Scientist: The target is ribonuclease VapC from Nitrospiraceae: MTAYVLDASVVVKWFVPEDYSESALRLKDVDVRLHAPAFLALEIGNVLAKKRRRGELSLAEAEGIWRAFRRAPIRRHADDALVLAAFDLTHQTGTSLYDNLYLALGVNLNIPFVTADRKFYQALHTSPHRDRLRWIEDL

The starting minibinder is: GRLARLRRRYADFEEAYEAELEALRRARRETGSAELTEDLSILIRVFSRGDKKHKAKLQRQIDEEAARQ

Folding the sequences together gives this model.
């Protein structure tokens, strides 16, 4: 059974067509198990708020996408259980604690973390956990 | 080369988006919920708008690359 941790850079591409949406849509397969920290909801909310502020989405559109995200079959994991592992990763990588919640979850579940965030992906090039990362096009 | 990769990306994008739009439309036809019908209509509208915008971006990249060659 294939399983992945996802972040907002991937999930937004399900609803708003952009670079790599074709790759992101393949993850909506019934045979793929999807996981994320609970923090993903805040990231999605923030992306939608930004798109609304920029005039890219109406309020109704942002709210509709939010409801669809809430219905998506993504298993949500408590952030509290991930924080200490994320601290260690933040020290190792110099990347934010928030990004490392996703990597910490992948390590804990022994599954890859798929991202479309090039900066985060590249920042982990020298990390001992770089094999845990999967670039969205490499599925 | 690069031009061939851009054209292939455009084709892959188009195929994936047509499939997703059809899946959304099918879900809208099959639901008995007025609330879900409205939500699916919103998703279809946003997705269709984004599809057109992103195709235009890819076409511009293709045109620019073709002019360099």
């Amino acid at each position: 059974m294939t399983a992945y941790v996802l972040d907002a850079s991937v999930v937004v591409k399900w609803f708003v067509p952009e670079d790599y949406s074709e790759s992101a849509l393949r993850l909506k397969d019934v045979d793929v198990r999807l996981h994320a920290p609970a923090f993903l909801a805040l990231e999605i909310g923030n992306v939608l708020a930004k798109k609304r502020r920029r005039g890219e989405l109406s309020l109704a559109e942002a709210e509709g996408i939010w409801r669809a995200f809430r219905r998506a079959p993504i298993r949500r994991h408590a952030d509290d259980a991930l924080v200490l592992a994320a601290f260690d990763l933040t020290h190792q990588t110099g990347t934010s604690l928030y990004d490392n919640l996703y990597l910490a979850l992948g390590v804990n579940l022994n599954i890859p973390f798929v991202t479309a965030d090039r900066k985060f992906y590249q920042a982990l090039h020298t990390s001992p956990h770089r094999d845990r990362l999967r670039w969205i096009e490499d599925l | 080369g690069r031009l061939a990769r851009l054209r292939r990306r455009y084709a892959d994008f188009e195929e994936a988006y047509e499939a997703e739009l059809e899946a959304l439309r099918r879900a809208r036809r099959e639901t008995g919920s007025a609330e879900l019908t409205e939500d699916l209509s919103i998703l279809i509208r946003v997705f269709s708008r984004g599809d057109k915008k992103h195709k235009a971006k890819l076409q511009r990249q293709i045109d620019e690359e073709a002019a360099r060659q």

Every structure and binding outcome here is a computed prediction, not a measurement.

Is binding preserved, improved or reduced with isoleucine in place of Asp51, in the binder's second helix?

Colleague: Preserved, by prediction. Asp51 only grazes the target's Pro17. Isoleucine rests against that ring, but the added nonpolar contact brings no clear benefit, so the starting design remains the running best.

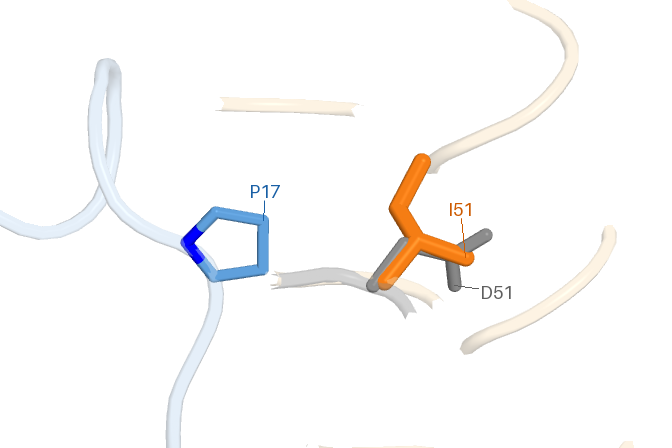
Isoleucine (orange) in place of binder Asp51 (gray), with target Pro17 (blue). Here and below, any dashes link polar atoms that lie close in one sampled model; only those that persist from model to model count as bonds in the text.

Scientist: Would glutamate in place of Arg45, in the same helix, hurt how this binder sticks?

Colleague: No, likely no real effect in the model. Arg45 forms a salt bridge with target Glu61, which the like-charged glutamate hardly touches. That bridge seems dispensable, though the edit isn't kept.

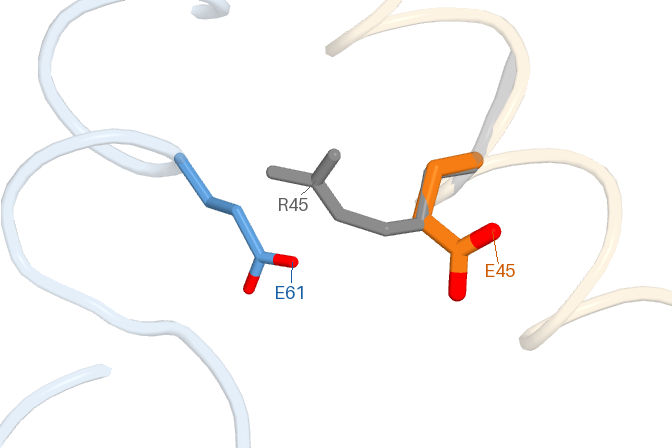
Glutamate in place of binder Arg45, with target Glu61.

Scientist: Which way does glycine in place of Tyr17, in the binder's first helix, shift affinity?

Colleague: Downward; predicted affinity drops sharply. Tyr17 lies against target Pro17, Ser21 and Leu25 and hydrogen-bonds to the backbone of Glu18. With glycine, the binder has no reliable placement. This design seems to depend on the ring's contacts, and the edit is dropped.

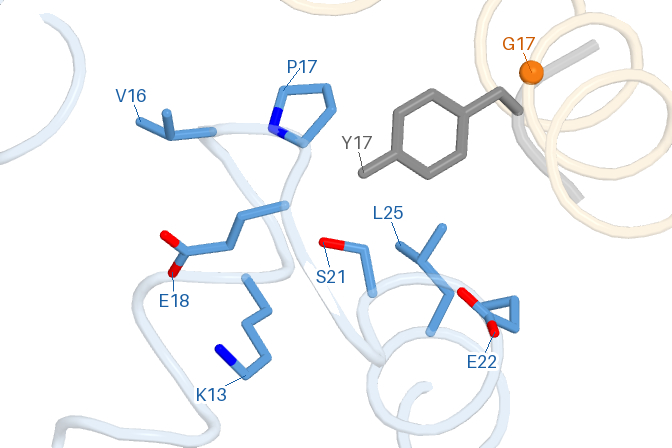
Glycine in place of binder Tyr17, overlaid on the earlier pose, with target Pro17, Glu18, Ser21 and Leu25.

Scientist: If a binder with histidine in place of Asp39, in the second helix, were built, would it beat the running best?

Colleague: Probably not; it's predicted to fall far short. Asp39 forms salt bridges with target Arg67 and Arg71, whereas the histidine variant finds no convincing position. Those arginines presumably need a negative partner, and Asp39 stays.

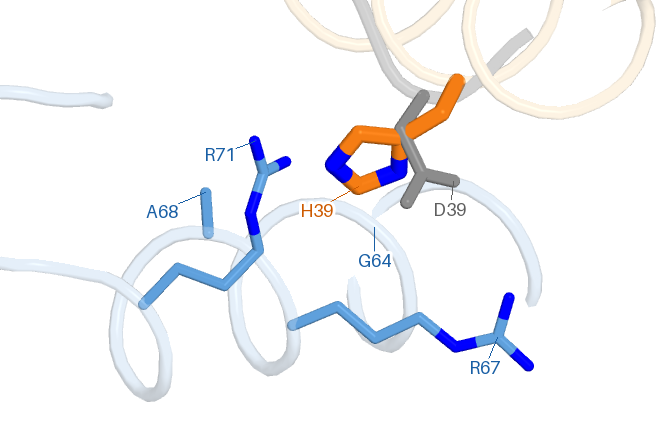
Histidine in place of binder Asp39, with target Arg67 and Arg71.

Scientist: Take methionine in place of Glu35, serine in place of Leu43 and alanine in place of Arg49, all in the binder's second helix. Is that a weaker or stronger partner?

Colleague: Weaker, the prediction suggests, so none is kept. Leu43 nestles against target Ile65 and Ala68, while the small, polar serine just brushes Ala68. Alanine loses Arg49's salt bridge to target Glu61 and its hydrogen bond to the backbone of Glu56. Position 35 makes no lasting contact either way, and binder Ala16 gains one with target Leu25. The losses at 43 and 49 are plausible causes, but can't be separated.

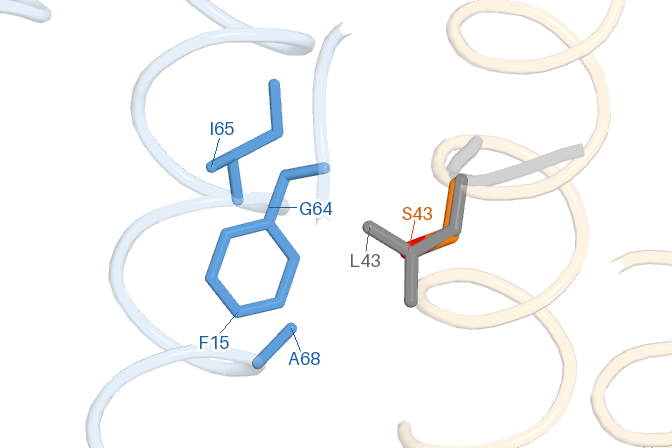
Serine in place of binder Leu43, with target Ile65 and Ala68.

Scientist: In what direction, if any, would tyrosine in place of the binder's Asp51 move binding?

Colleague: Upward, as computed, making this the running best. Tyrosine only skims target Pro17, as aspartate does, so its own contacts don't explain the gain. Elsewhere, binder Phe47 picks up hydrophobic contact with target Leu25, which may contribute.

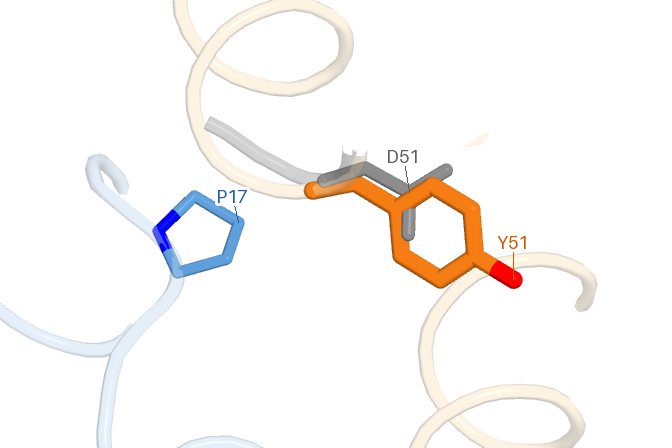
Tyrosine in place of binder Asp51, with target Pro17.

Scientist: Is binding preserved, improved or reduced with leucine in place of Ala16, in the binder's first helix?

Colleague: Reduced, in the model, so alanine stays. Both touch target Glu22, and leucine also reaches Arg26. Binder Arg9 gains a salt bridge to target Glu22, and binder Phe47 meets target Trp14. These additions don't explain the loss, though a larger greasy group may sit poorly between charged residues.

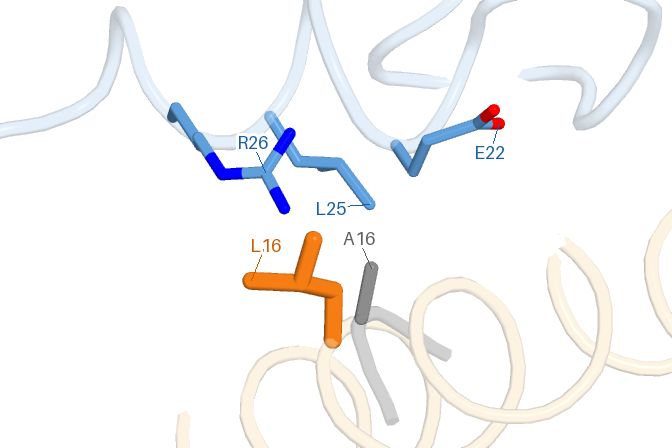
Leucine in place of binder Ala16, with target Glu22, Leu25 and Arg26.

Scientist: Would alanine in place of the binder's own Glu22 hurt?

Colleague: No, no real effect is expected. Neither side chain at this first-helix position keeps any contact with the target, and the running best stands.

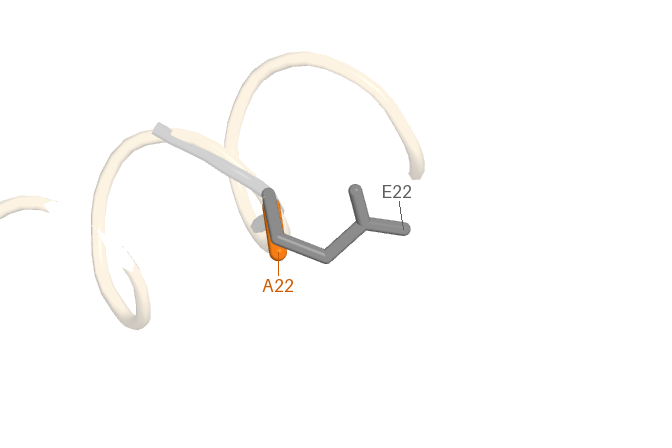
Alanine in place of binder Glu22, with no target residue near enough to draw.

Scientist: Predict how valine in place of Gly50, in the binder's second helix, shifts affinity.

Colleague: Downward; modelled affinity falls steeply. Glycine scarcely meets target Pro17. Valine presses against both Val16 and Pro17, while binder Phe47 loses target Leu25. A side chain here may prop the helix away from the surface. Gly50 stays.

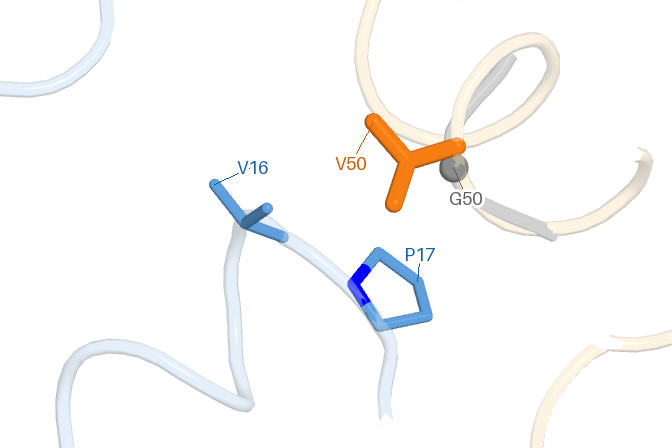
Valine in place of binder Gly50, with target Val16 and Pro17.

Scientist: Would a binder built with glutamate in place of Asp12, in the first helix, beat the running best?

Colleague: Probably not; they're predicted to be even. Aspartate rests against target Glu22, and the longer glutamate only brushes it. The charge is unchanged and the contact seems minor, so Asp12 remains.

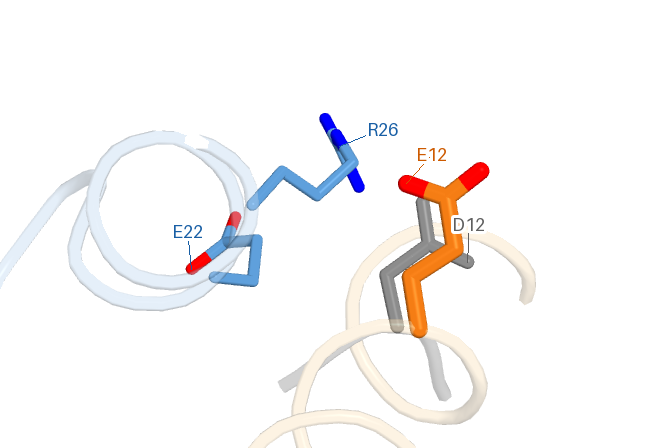
Glutamate in place of binder Asp12, with target Glu22 and Arg26.

Scientist: This round puts glycine in place of Leu43, tyrosine in place of Gly50 and arginine in place of His54, along the binder's second helix. Weaker or stronger?

Colleague: Weaker, it appears from the model, and none carries forward. Glycine gives up Leu43's hydrophobic contacts with target Ile65 and Ala68. Tyr50 reaches further than glycine, lying on target Val16 and Pro17 and hydrogen-bonding to Glu56. Arg54 keeps histidine's contact with target Glu18 but loses Asp19. Binder Tyr17, Asp39 and Val46 gain packing, apparently too little to compensate. No single edit can be blamed.

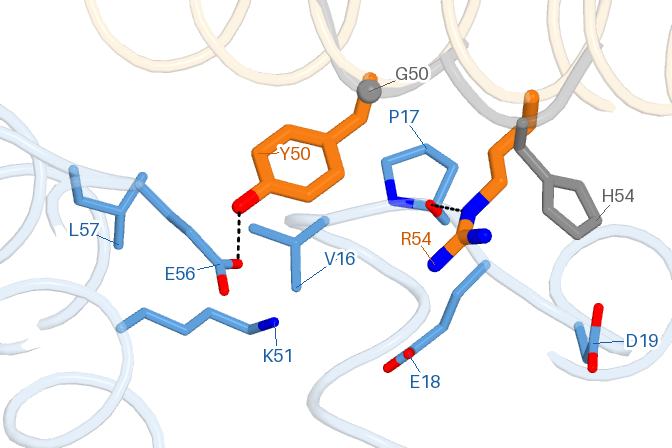
Arginine in place of binder His54 and tyrosine in place of Gly50, with target Val16, Pro17, Glu18, Asp19 and Glu56.

Scientist: In what direction, if any, would methionine in place of Phe13, in the binder's first helix, move binding?

Colleague: Upward, by prediction, and it joins the running best. Phenylalanine sits on target Pro17, whereas methionine only grazes target Glu22. However, binder Tyr17 recovers its starting contacts with target Pro17, Ser21 and the Glu18 backbone, while binder His54 loses packing against target Asp19. The flexible methionine may let its neighbours settle better.

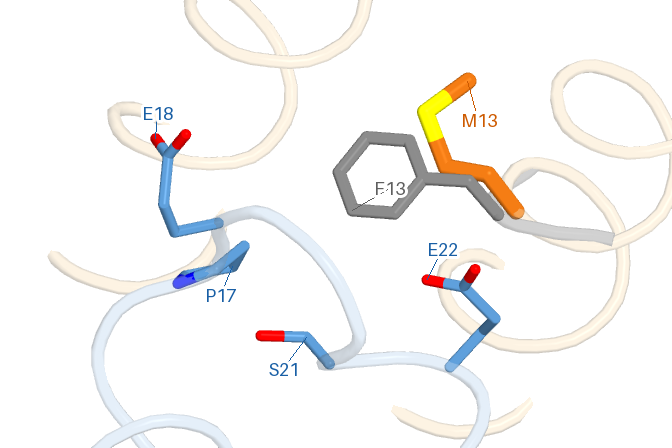
Methionine in place of binder Phe13, with target Pro17, Glu18, Ser21 and Glu22.

Scientist: Is binding preserved, improved or reduced when the binder has tyrosine in place of Phe47, isoleucine in place of Gly50 and asparagine in place of His54?

Colleague: Greatly reduced, as computed, so all are dropped. Tyr47 keeps phenylalanine's contact with target Pro17 but loses Leu25. Ile50 adds bulk against target Val16 and Pro17. Asn54 trades histidine's contacts with target Glu18 and Asp19 for a hydrogen bond to the Pro17 backbone. Binder Tyr17 also loses target Leu25, and binder Lys57 its bridge to target Asp19. This resembles the valine result at 50, though isoleucine isn't isolated here.

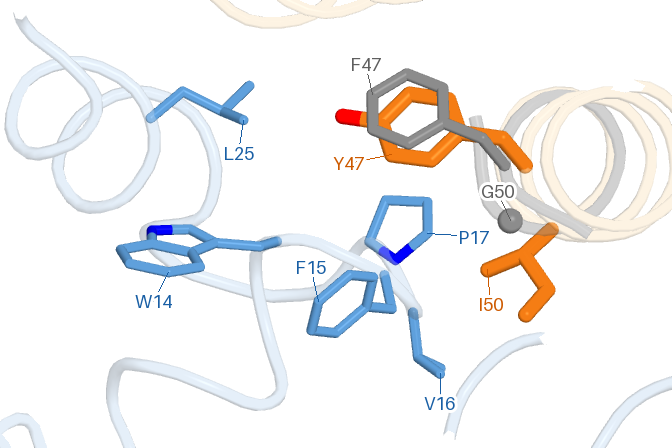
Tyrosine in place of binder Phe47 and isoleucine in place of Gly50, with target Val16, Pro17 and Leu25.

Scientist: Would glycine in place of Tyr17, arginine in place of Leu36 and tyrosine in place of His54 hurt how the binder sticks?

Colleague: No, they're actually predicted to help, and all enter the running best. His54 contacts target Glu18 and Asp19. The larger Tyr54 lies against both plus target Glu22, hydrogen-bonding to Glu22 and the Tyr20 backbone. Binder Arg9 also gains contact with target Tyr20 and a salt bridge to Glu22.

Gly17 gives up tyrosine's broad contacts and merely skims target Leu25. Arg36, in the second helix, touches target Arg71 as leucine does, but brings like charges together. Binder Asp39 loses its bridge to that arginine, and binder Ala16 loses target Glu22. Since glycine at 17 alone does so badly in the starting design, the new contacts or the earlier edits may be compensating.

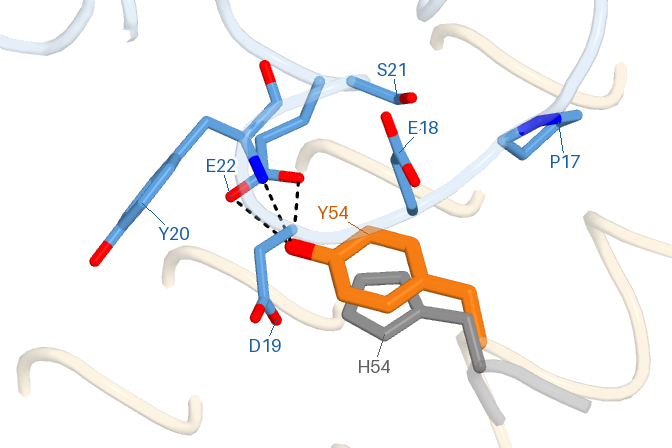
Tyrosine in place of binder His54, with target Glu18, Asp19, Tyr20 and Glu22.

Scientist: Which way does methionine in place of Glu20, in the binder's first helix, shift affinity?

Colleague: Neither way; predicted affinity is about unchanged. Glutamate touches target Leu25 and forms a salt bridge with Lys28. Methionine simply leans on Lys28, and binder Asp12 loses its bridge to target Arg26. Neither bridge looks essential, but Glu20 stays.

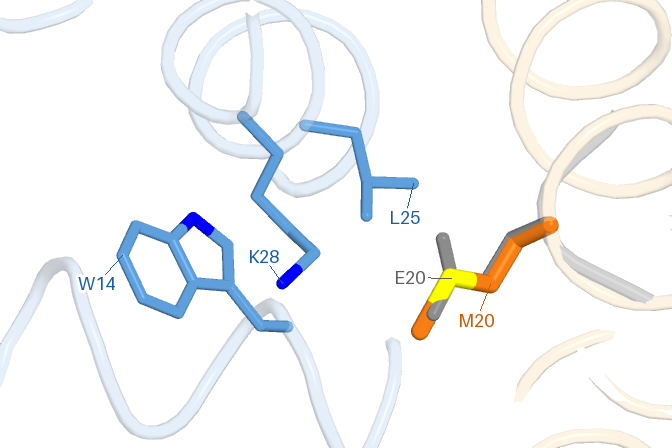
Methionine in place of binder Glu20, with target Trp14, Leu25 and Lys28.

Scientist: Would a binder with methionine in place of Phe47, in the second helix, beat the running best?

Colleague: Probably not; it's expected to fall short. Phe47 spans target Trp14, Pro17 and Leu25, while methionine meets Phe15 instead. Binder Tyr54 gains target Pro17, but binder Arg49 loses its hydrogen bond to target Glu56. The broad ring probably fills this hydrophobic patch better, and it stays.

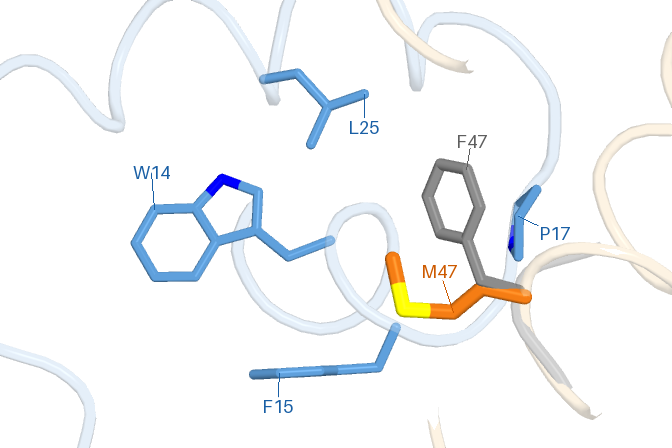
Methionine in place of binder Phe47, with target Trp14, Phe15, Pro17 and Leu25.

Scientist: Is the binder weaker or stronger with tryptophan in place of Arg36, tyrosine in place of Ile42 and arginine in place of Tyr54, all in the second helix?

Colleague: Much weaker, by prediction, so none is kept. Beforehand, Arg36 touches target Arg71, Ile42 touches target Glu61, and Tyr54 grips the target's stretch from Glu18 to Glu22. The variant can't be placed with confidence. Losing Tyr54's network may matter, as may either new ring.

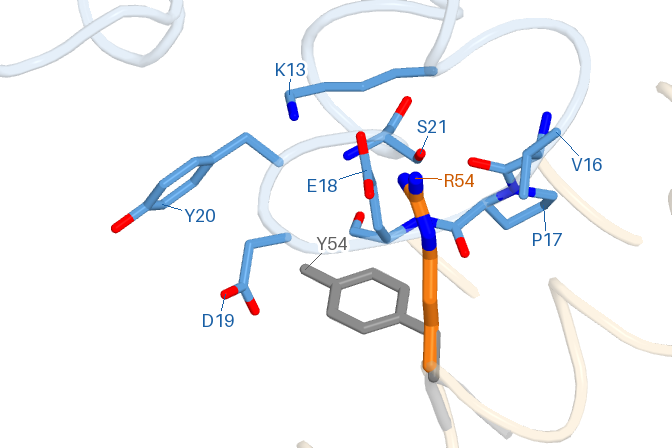
Arginine in place of binder Tyr54, overlaid on the earlier pose, with target Glu18, Asp19 and Tyr20.

Scientist: In what direction, if any, would tyrosine in place of the binder's Leu43 move binding?

Colleague: No direction; modelled binding stays put. Leucine contacts target Ile65 and Ala68. Tyrosine keeps Ala68, swaps Ile65 for Phe15 and hydrogen-bonds to target Lys28, while binder Asp39, Ile42 and Val46 add packing. The site seems to accept either large side chain, and leucine remains.

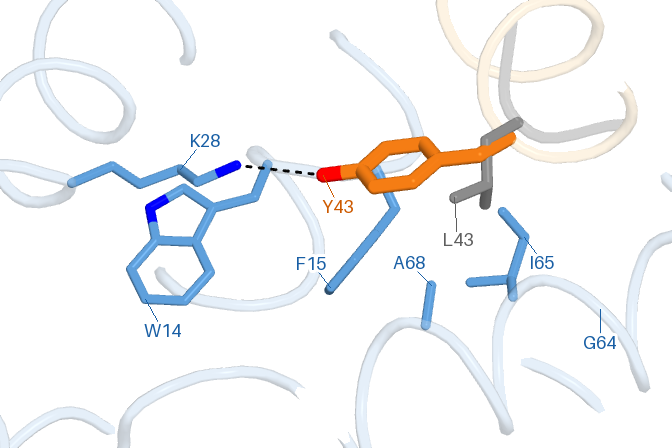
Tyrosine in place of binder Leu43, with target Phe15, Lys28, Ile65 and Ala68.

Scientist: Is binding preserved, improved or reduced with leucine back in place of the binder's Arg36?

Colleague: Preserved, as computed. Leucine hardly reaches target Arg71, the like-charge pairing disappears, and binder Asp39 regains its bridge there. Arg36 stays, but it seems unlikely to explain the gain in the round that introduces it.

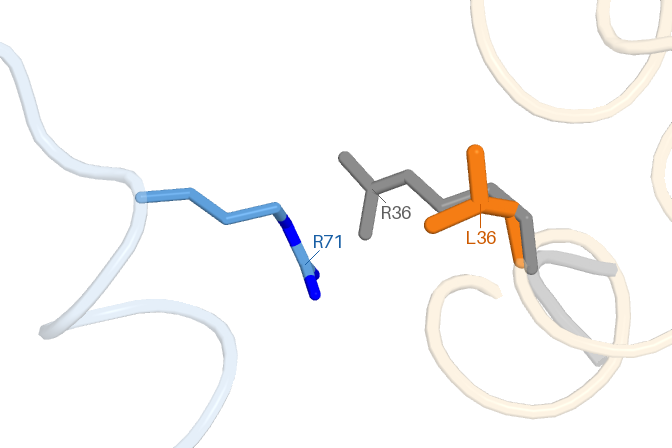
Leucine in place of binder Arg36, with target Arg71.

Scientist: Which design is best overall?

Colleague: The one carrying Met13, Gly17, Arg36, Tyr51 and Tyr54: GRLARLRRRYADMEEAGEAELEALRRARRETGSAERTEDLSILIRVFSRGYKKYKAKLQRQIDEEAARQ

It is predicted to bind far better than the start, with a confidently modelled interface in which binder Met13 and Tyr51 both rest on target Pro17.

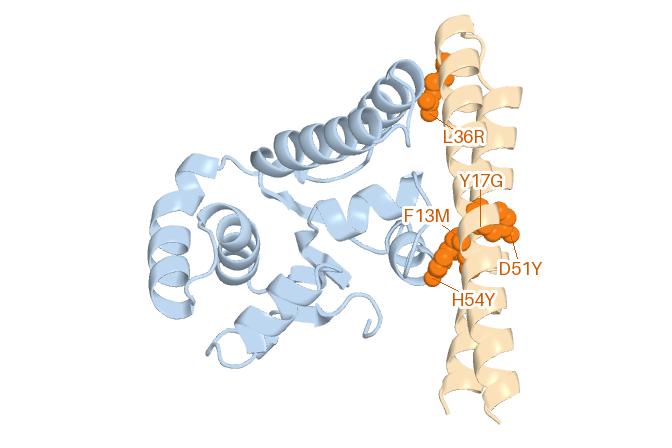
The whole final complex, with the target pale blue, the binder pale orange and side chains that differ from the start as orange spheres.

Scientist: What does this target want from a binder?

Colleague: The predictions favor nonpolar cover around target Pro17, with phenylalanine at binder position 47, also reaching target Trp14 and Leu25, methionine at 13 and tyrosine at 51. They favor a tyrosine that packs and hydrogen-bonds along the target loop around Glu18, supplied from binder position 17 at first and from 54 in the best design. They also favor aspartate at 39, facing target Arg67, and probably a large side chain at 43 against target Ala68, although small ones appear there only alongside other edits.

They disfavor a side chain at binder position 50, leucine at 16, and removing the loop-binding tyrosine without a substitute. The salt bridges from binder Glu20 and Arg45 each look optional, and extra contacts alone don't ensure better predicted binding.